# Reading a minibinder interface, side chain by side chain

The target is the Mth938 domain-containing protein: MMASEQSPKIASVAWGHMEIAGLEPGKDFKLYPGGGRPWDWGETGMRHNPGIRVADVEELLQKGATTIVLSQGMDLKLQIDPATISYLEGKGITVHVAETRKAVDIYNLLAGTTAVGGLFHSTC

The starting binder has 65 residues: MSAEFKRIYGEAYALIVSLIKAGASADEYISGMKAVLAKNGLHYDNHEDDIDEANYDAARWLKNN

Predicted complex (target, then binder):
Amino acid sequence: MMASEQSPKIASVAWGHMEIAGLEPGKDFKLYPGGGRPWDWGETGMRHNPGIRVADVEELLQKGATTIVLSQGMDLKLQIDPATISYLEGKGITVHVAETRKAVDIYNLLAGTTAVGGLFHSTC
Amino acid sequence: MSAEFKRIYGEAYALIVSLIKAGASADEYISGMKAVLAKNGLHYDNHEDDIDEANYDAARWLKNN
Repeated sequence: MMASEQSPKIASVAWGHMEIAGLEPGKDFKLYPGGGRPWDWGETGMRHNPGIRVADVEELLQKGATTIVLSQGMDLKLQIDPATISYLEGKGITVHVAETRKAVDIYNLLAGTTAVGGLFHSTC
Repeated sequence: MSAEFKRIYGEAYALIVSLIKAGASADEYISGMKAVLAKNGLHYDNHEDDIDEANYDAARWLKNN
């Protein structure tokens, strides 16, 4: 009855285009144990600056992520509110922050063995 | 979307469509978009969200056409 709650692997990343196993291609994704979906910035009013806030990471926690990868964009324009990092670390979550292509590599290494989640932005 | 970016939206959109079709690198996207903005008196660093919106729209159009 217990199914594996593996985080889906990212098959490819390029400017404005990501392919994730089992999902339709797209530009931006929330990924977590058991699945993922398009990351719609309108849901939280997200912008490049001030960037990723606590509200943007809550779903990853709800889906059971114990490690979270946050991408900075392919031109490093996506900011991350330091309060978001403090919040996650305060909950015992291991956080990795990297340029999107590096973020994809980190995430994929973890996806087979860890309850990893991530926010991926494949443009600036 | 900012008013000044709206005036050049069509040019930005057309560039993005052509770059997607060409399989362009990230550097090509960044350089091209910087050139379009500069040509029109705009600064790239003021329009990241506008660029994202245009890119989203162009990708959706290509998916449907």

The site is mostly loops. The binder's second helix rests on target Trp15 and Asp75, while its third runs past target Lys27, Arg47, His48, Lys77, Thr123 and Cys124. All structures and binding outcomes here are computed predictions, not measurements.

Each design is compared with the parent sequence, the best so far, and its changes carry forward only if it ranks higher.

## Around target Trp15

Problem: Binder Ile30 touches target Trp15 and Asp75. How should isoleucine 30 to alanine rank against the parent sequence?

Solution: About level in predicted binding. Alanine reaches only target Asp75, so this position's tryptophan contact seems dispensable.

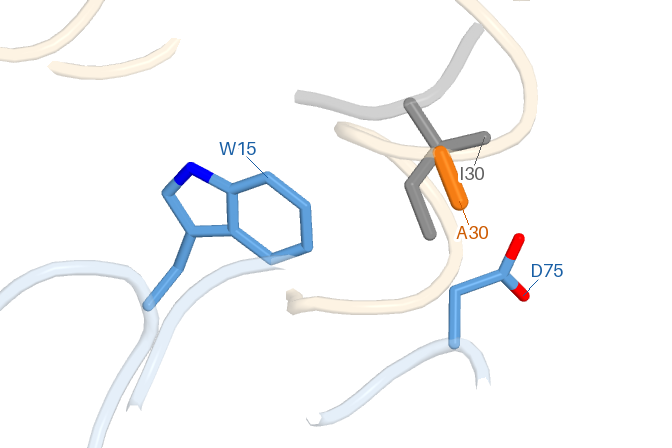
Isoleucine 30 to alanine beside target Trp15 and Asp75, with the old side chain gray, the new orange and the target blue. Here and below, any dashes link polar atoms that lie close in one sampled model; a bond that most other predictions lack is treated as absent in the text.

Problem: Binder Tyr29 touches target Trp15, Asp45 pairs with target Lys77, Tyr56 grazes target Lys27, and Lys63 has no steady partner. Is combining tyrosine 29 to leucine, aspartate 45 to phenylalanine, tyrosine 56 to glutamate and lysine 63 to histidine better, worse or the same?

Solution: Predicted to be worse, with no reliable placement. Removing a salt bridge may contribute, but no change is isolated.

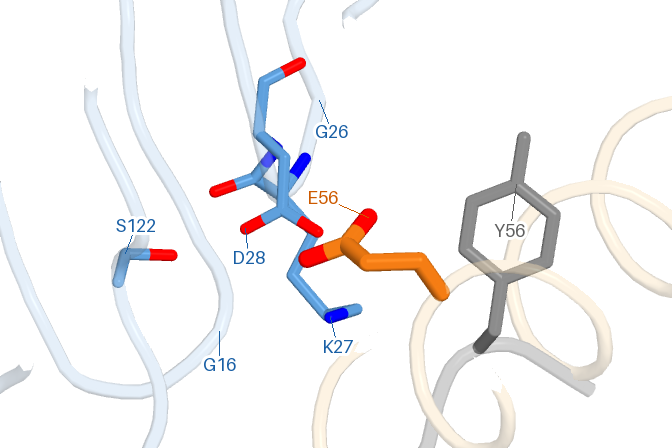
Tyrosine 56 to glutamate, overlaid on the earlier pose near target Lys27 and Asp28.

Problem: Does isoleucine 30 to valine, beside target Trp15 and Asp75, gain affinity?

Solution: No, predicted affinity is essentially unchanged. The smaller valine keeps both contacts.

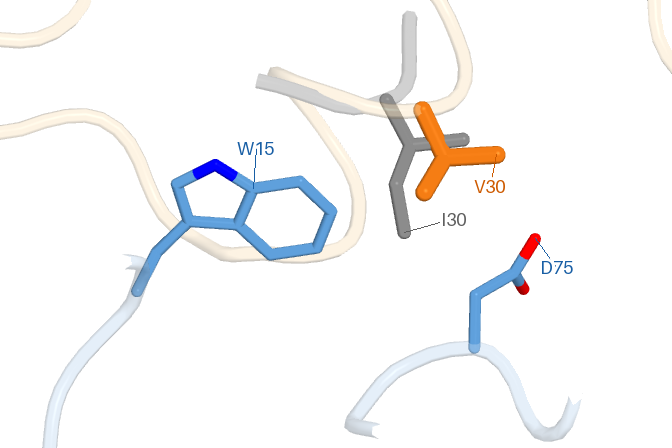
Isoleucine 30 to valine beside target Trp15 and Asp75.

Problem: Binder Ala26 sits against target Trp15. Where does alanine 26 to phenylalanine rank?

Solution: Below the parent sequence in predicted binding. The pose becomes uncertain, perhaps because the ring has too little room.

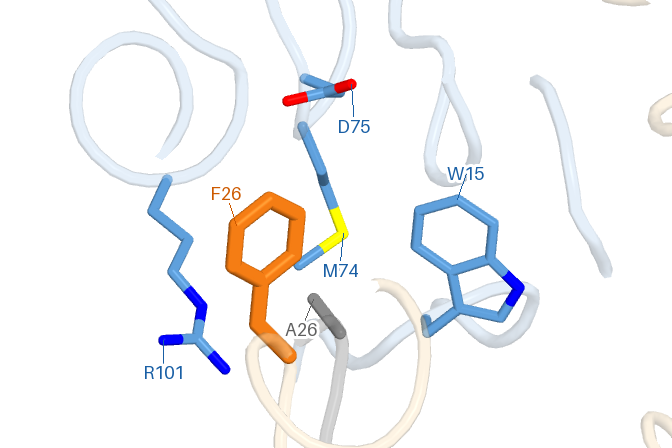
Alanine 26 to phenylalanine among target Trp15, Met74, Asp75 and Arg101.

Problem: Binder Tyr29 also leans on target Trp15. Is tyrosine 29 to phenylalanine better, worse or the same?

Solution: Far better in the prediction, and Phe29 carries forward. The ring still meets target Trp15, suggesting that the hydroxyl is costly in this nonpolar contact.

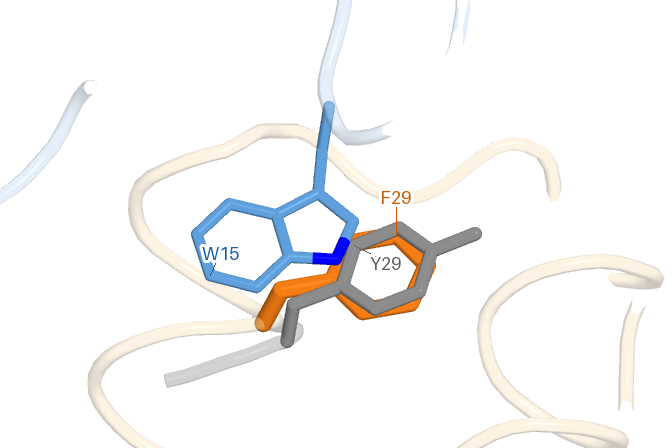
Tyrosine 29 to phenylalanine against target Trp15.

## The polar loops and their surroundings

Problem: Binder Ile30 touches target Trp15 and Asp75; Glu48 touches target His48, Lys77 and Cys124; Asp49 meets target Arg47 and His48; and Asp52 meets target Lys27, His48 and Thr123. Does combining isoleucine 30 to histidine, glutamate 48 to glutamine, aspartate 49 to glutamine and aspartate 52 to leucine gain affinity?

Solution: No, predicted affinity falls sharply, and no dependable pose emerges. Removing three acids beside basic target residues is a plausible cause, though the four effects cannot be separated.

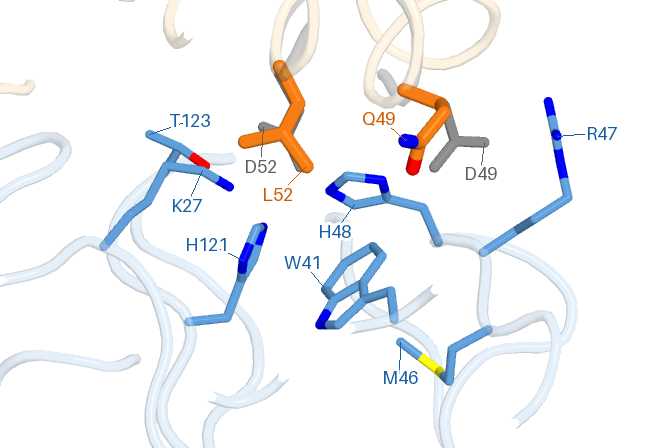
Aspartate 52 to leucine and aspartate 49 to glutamine, overlaid on the earlier pose near target Lys27, Arg47, His48 and Thr123.

Problem: Binder Tyr44 lies against target Lys77. How does tyrosine 44 to phenylalanine rank?

Solution: Far below the parent sequence in modelled binding, with uncertain placement. Tyr44 hydrogen-bonds to target Asp75 in several other designs, so its hydroxyl may matter, although this parent sequence lacks that bond.

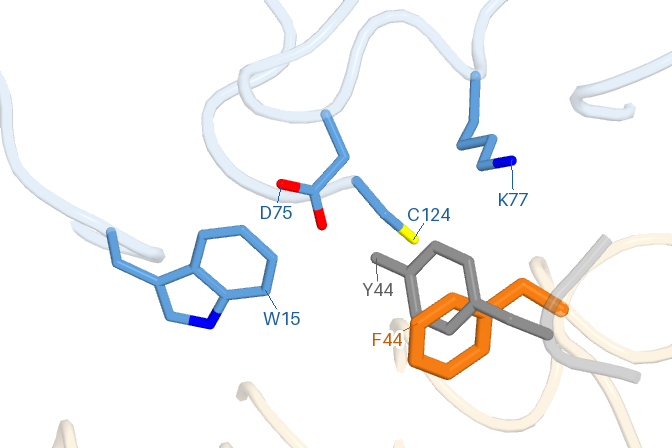
Tyrosine 44 to phenylalanine near target Asp75 and Lys77.

Problem: Binder Ala38, in the second helix, has no steady target contact. Is alanine 38 to lysine better, worse or the same?

Solution: Predicted to be about the same. Lysine finds no partner either.

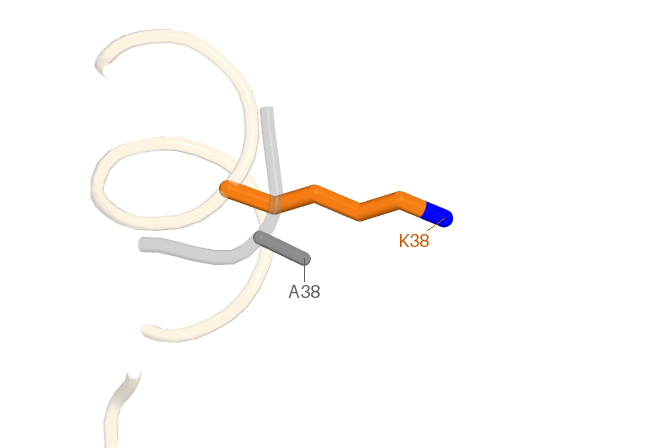
Alanine 38 to lysine, with no target residue close enough to draw.

Problem: Binder Tyr56, in the third helix, currently makes no lasting contact. Does tyrosine 56 to aspartate gain affinity?

Solution: Yes, predicted affinity improves greatly, and Asp56 is kept. It forms a salt bridge with target Lys27 as binder Asp52 loses its own. Position 56 may be better placed to meet that charge.

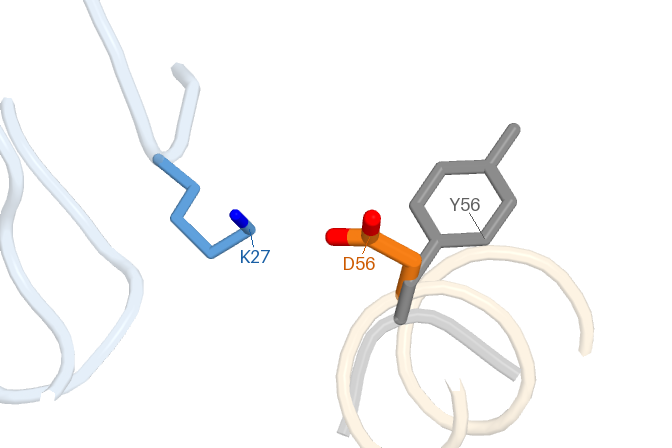
Tyrosine 56 to aspartate beside target Lys27.

## Packing at target Trp15 and His48

Problem: Binder Phe29 rests on target Trp15. Where does phenylalanine 29 to leucine rank?

Solution: Lower in predicted binding. Leucine still touches the tryptophan, but binder Tyr44 loses its hydrogen bond to target Asp75. A flat ring may seat the binder better.

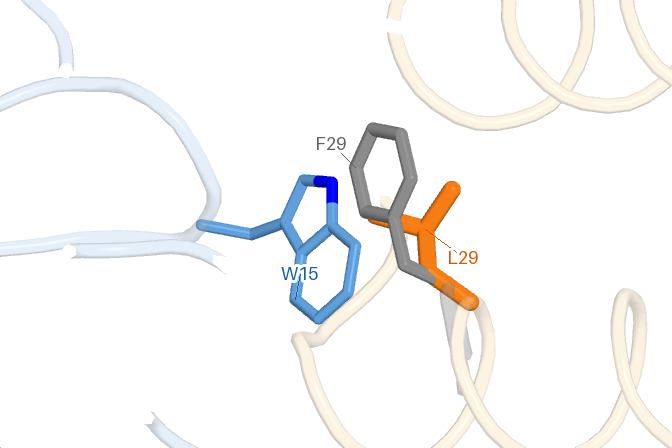
Phenylalanine 29 to leucine against target Trp15.

Problem: Binder Glu48 nestles among target His48, Lys77 and Cys124. Is glutamate 48 to tyrosine better, worse or the same?

Solution: Better in the prediction, so Tyr48 joins the parent sequence. It touches the same residues, suggesting that packing matters more here than charge. Other contacts shift too: binder Asp52 regains its salt bridge to target Lys27, while binder Lys34 loses one to target Asp75.

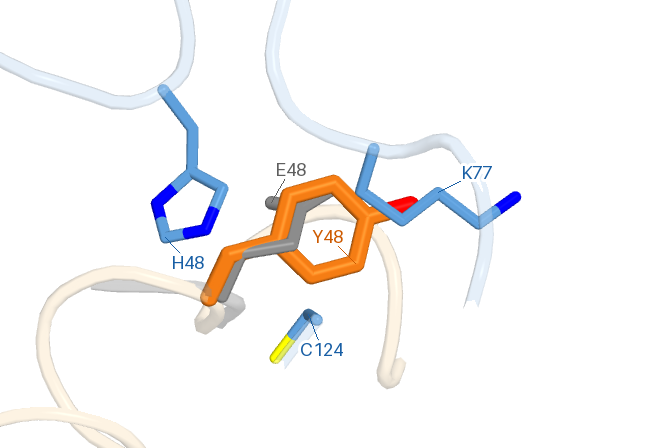
Glutamate 48 to tyrosine among target His48, Lys77 and Cys124.

Problem: In this new background, does phenylalanine 29 to tyrosine, against target Trp15, gain affinity?

Solution: No, computed affinity drops steeply. The contact persists, again pointing to an unwelcome hydroxyl.

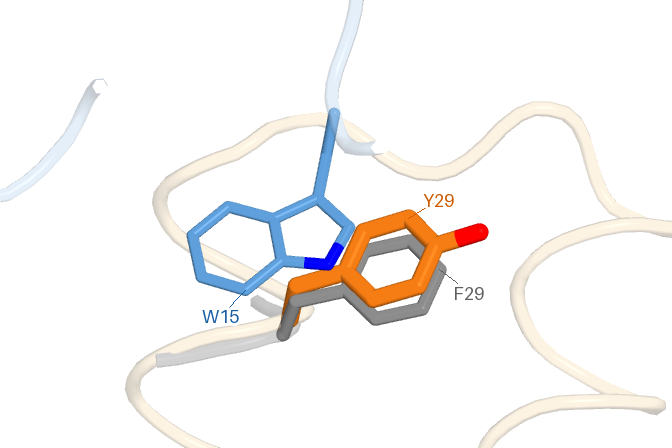
Phenylalanine 29 to tyrosine against target Trp15.

Problem: Binder Phe29 touches target Trp15, Tyr44 hydrogen-bonds to target Asp75, Asp45 brushes target Lys77, and Asn55 hydrogen-bonds to target Trp15. How do phenylalanine 29 to tryptophan, tyrosine 44 to asparagine, aspartate 45 to tryptophan and asparagine 55 to tryptophan rank together?

Solution: Below the parent sequence in predicted binding. Binder Trp29 stays on target Trp15, and binder Trp45 and Trp55 spread across the loops. However, binder Asn44 has no steady partner and Ala26 leaves target Trp15. The extra packing apparently cannot offset the losses.

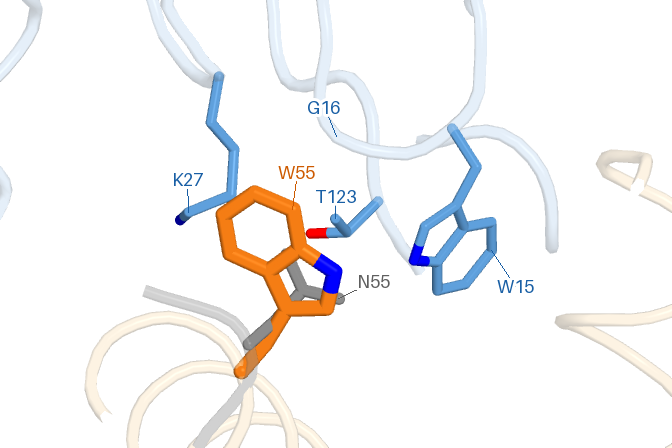
Asparagine 55 to tryptophan near target Trp15, Gly16 and Lys27.

## Target Lys27 and the wider interface

Problem: Binder Tyr13, in the first helix, makes no steady target contact. Is tyrosine 13 to phenylalanine better, worse or the same?

Solution: Much the same in the prediction. Phenylalanine also stays out of the interface.

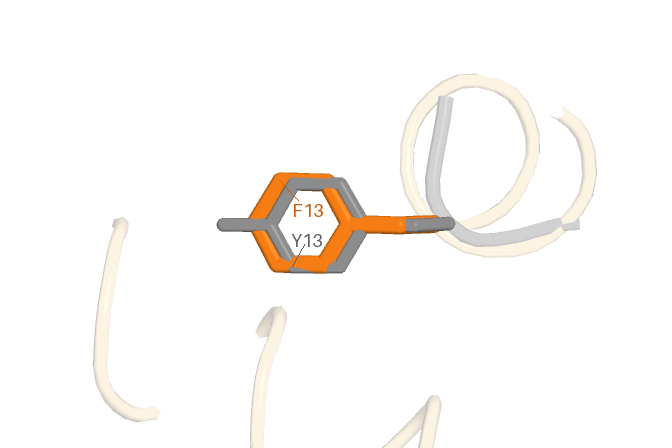
Tyrosine 13 to phenylalanine, with no target residue close enough to draw.

Problem: Binder Asp56 pairs with target Lys27. Does aspartate 56 to proline gain affinity?

Solution: No, predicted affinity is far lower and the pose is unresolved. Proline cannot make the salt bridge and probably disrupts the helix too.

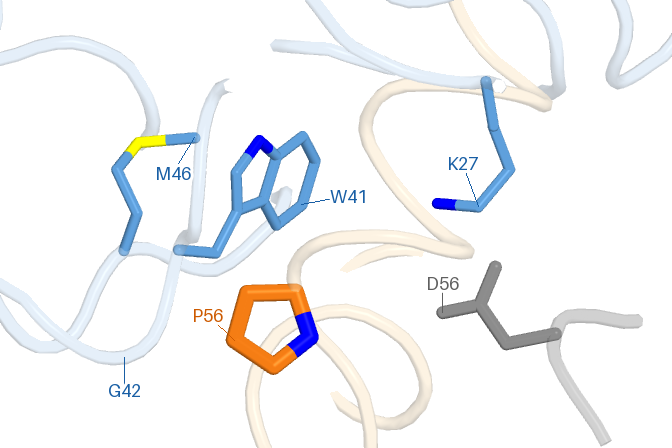
Aspartate 56 to proline, overlaid on the earlier pose near target Lys27 and Trp41.

Problem: Binder Tyr48 touches target His48, Lys77 and Cys124, while binder Tyr13, Asp27 and Asn65 lack steady partners. Where does a design with tyrosine 13 to phenylalanine, aspartate 27 to glutamate, tyrosine 48 to leucine and asparagine 65 to glutamine rank?

Solution: Higher in predicted binding, and all four carry forward. The longer Glu27 forms a salt bridge with target Arg101, Leu48 keeps the tyrosine's contacts, and Phe13 and Gln65 stay unengaged. Binder Tyr44 returns to target Lys77, while binder Asp52 loses its bridge to target Lys27. Glu27 and Leu48 are plausible contributors, but neither is tested alone.

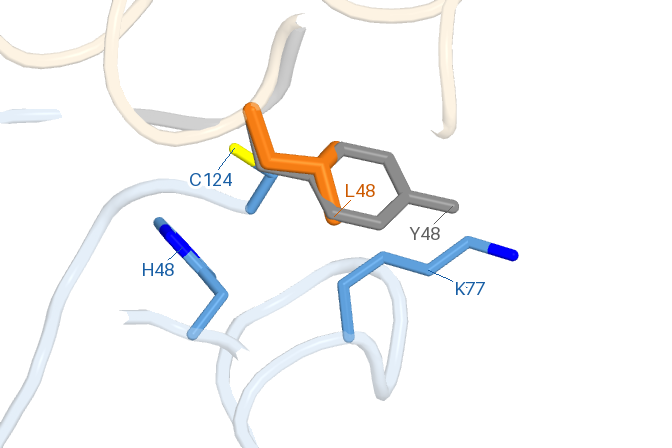
Tyrosine 48 to leucine among target His48, Lys77 and Cys124.

Problem: Binder Asn55 hydrogen-bonds to target Trp15. Is asparagine 55 to tyrosine better, worse or the same?

Solution: Predicted to be about the same. Tyrosine touches target Trp15, Gly16 and Lys27 and hydrogen-bonds to the tryptophan's backbone, but binder Ala26 loses contact with target Met74. These effects may cancel.

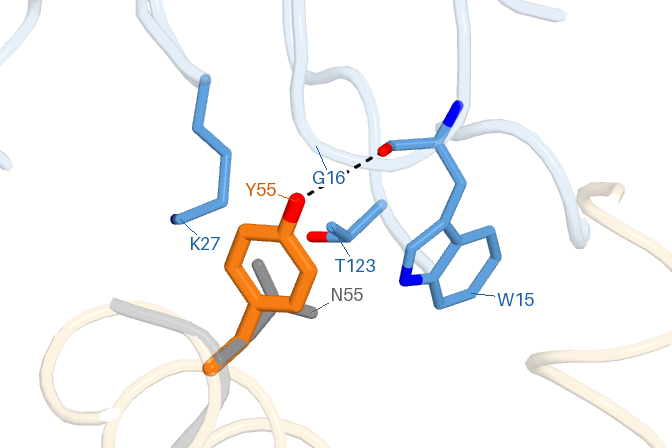
Asparagine 55 to tyrosine near target Trp15, Gly16 and Lys27.

Problem: At that same hydrogen bond to target Trp15, does asparagine 55 to phenylalanine gain affinity?

Solution: No, modelled affinity holds about steady. The ring covers target Trp15, Gly16 and Lys27, perhaps compensating for the missing hydrogen bond and for binder Ala26 again leaving target Met74.

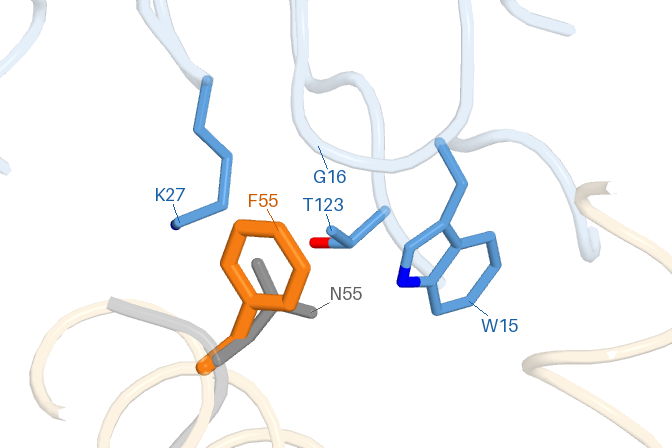
Asparagine 55 to phenylalanine near target Trp15, Gly16 and Lys27.

## The whole interface

The best design carries Phe13, Glu27, Phe29, Leu48, Asp56 and Gln65. Its interface is confidently modelled, and its predicted binding ranks far above the start.

Its sequence is: MSAEFKRIYGEAFALIVSLIKAGASAEEFISGMKAVLAKNGLHYDNHLDDIDEANDDAARWLKNQ

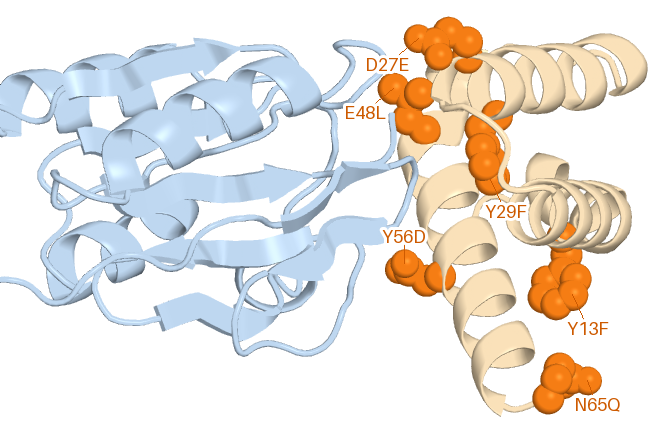
The final complex, with the target pale blue, the binder pale orange and side chains that differ from the start as orange spheres.

Against target Trp15, the predictions favor phenylalanine at binder position 29 and a small residue at 26. They favor tyrosine at 44, beside target Asp75 and Lys77, and an uncharged packing residue such as leucine or tyrosine at 48.

Acids complete the modelled interface. Aspartate at 56, facing target Lys27, has the clearest support. Binder Glu27 and Asp45 pair with target Arg101 and Lys77, and binder Asp49 and Asp52 hydrogen-bond to target His48 and Thr123, though these four are only changed in combinations.

Binder position 30 tolerates smaller nonpolar residues, and 55 accepts tyrosine or phenylalanine. The predictions argue against tyrosine or leucine at 29, a bulky ring at 26, losing the hydroxyl at 44, proline at 56 and, less certainly, stripping several acids from the third helix.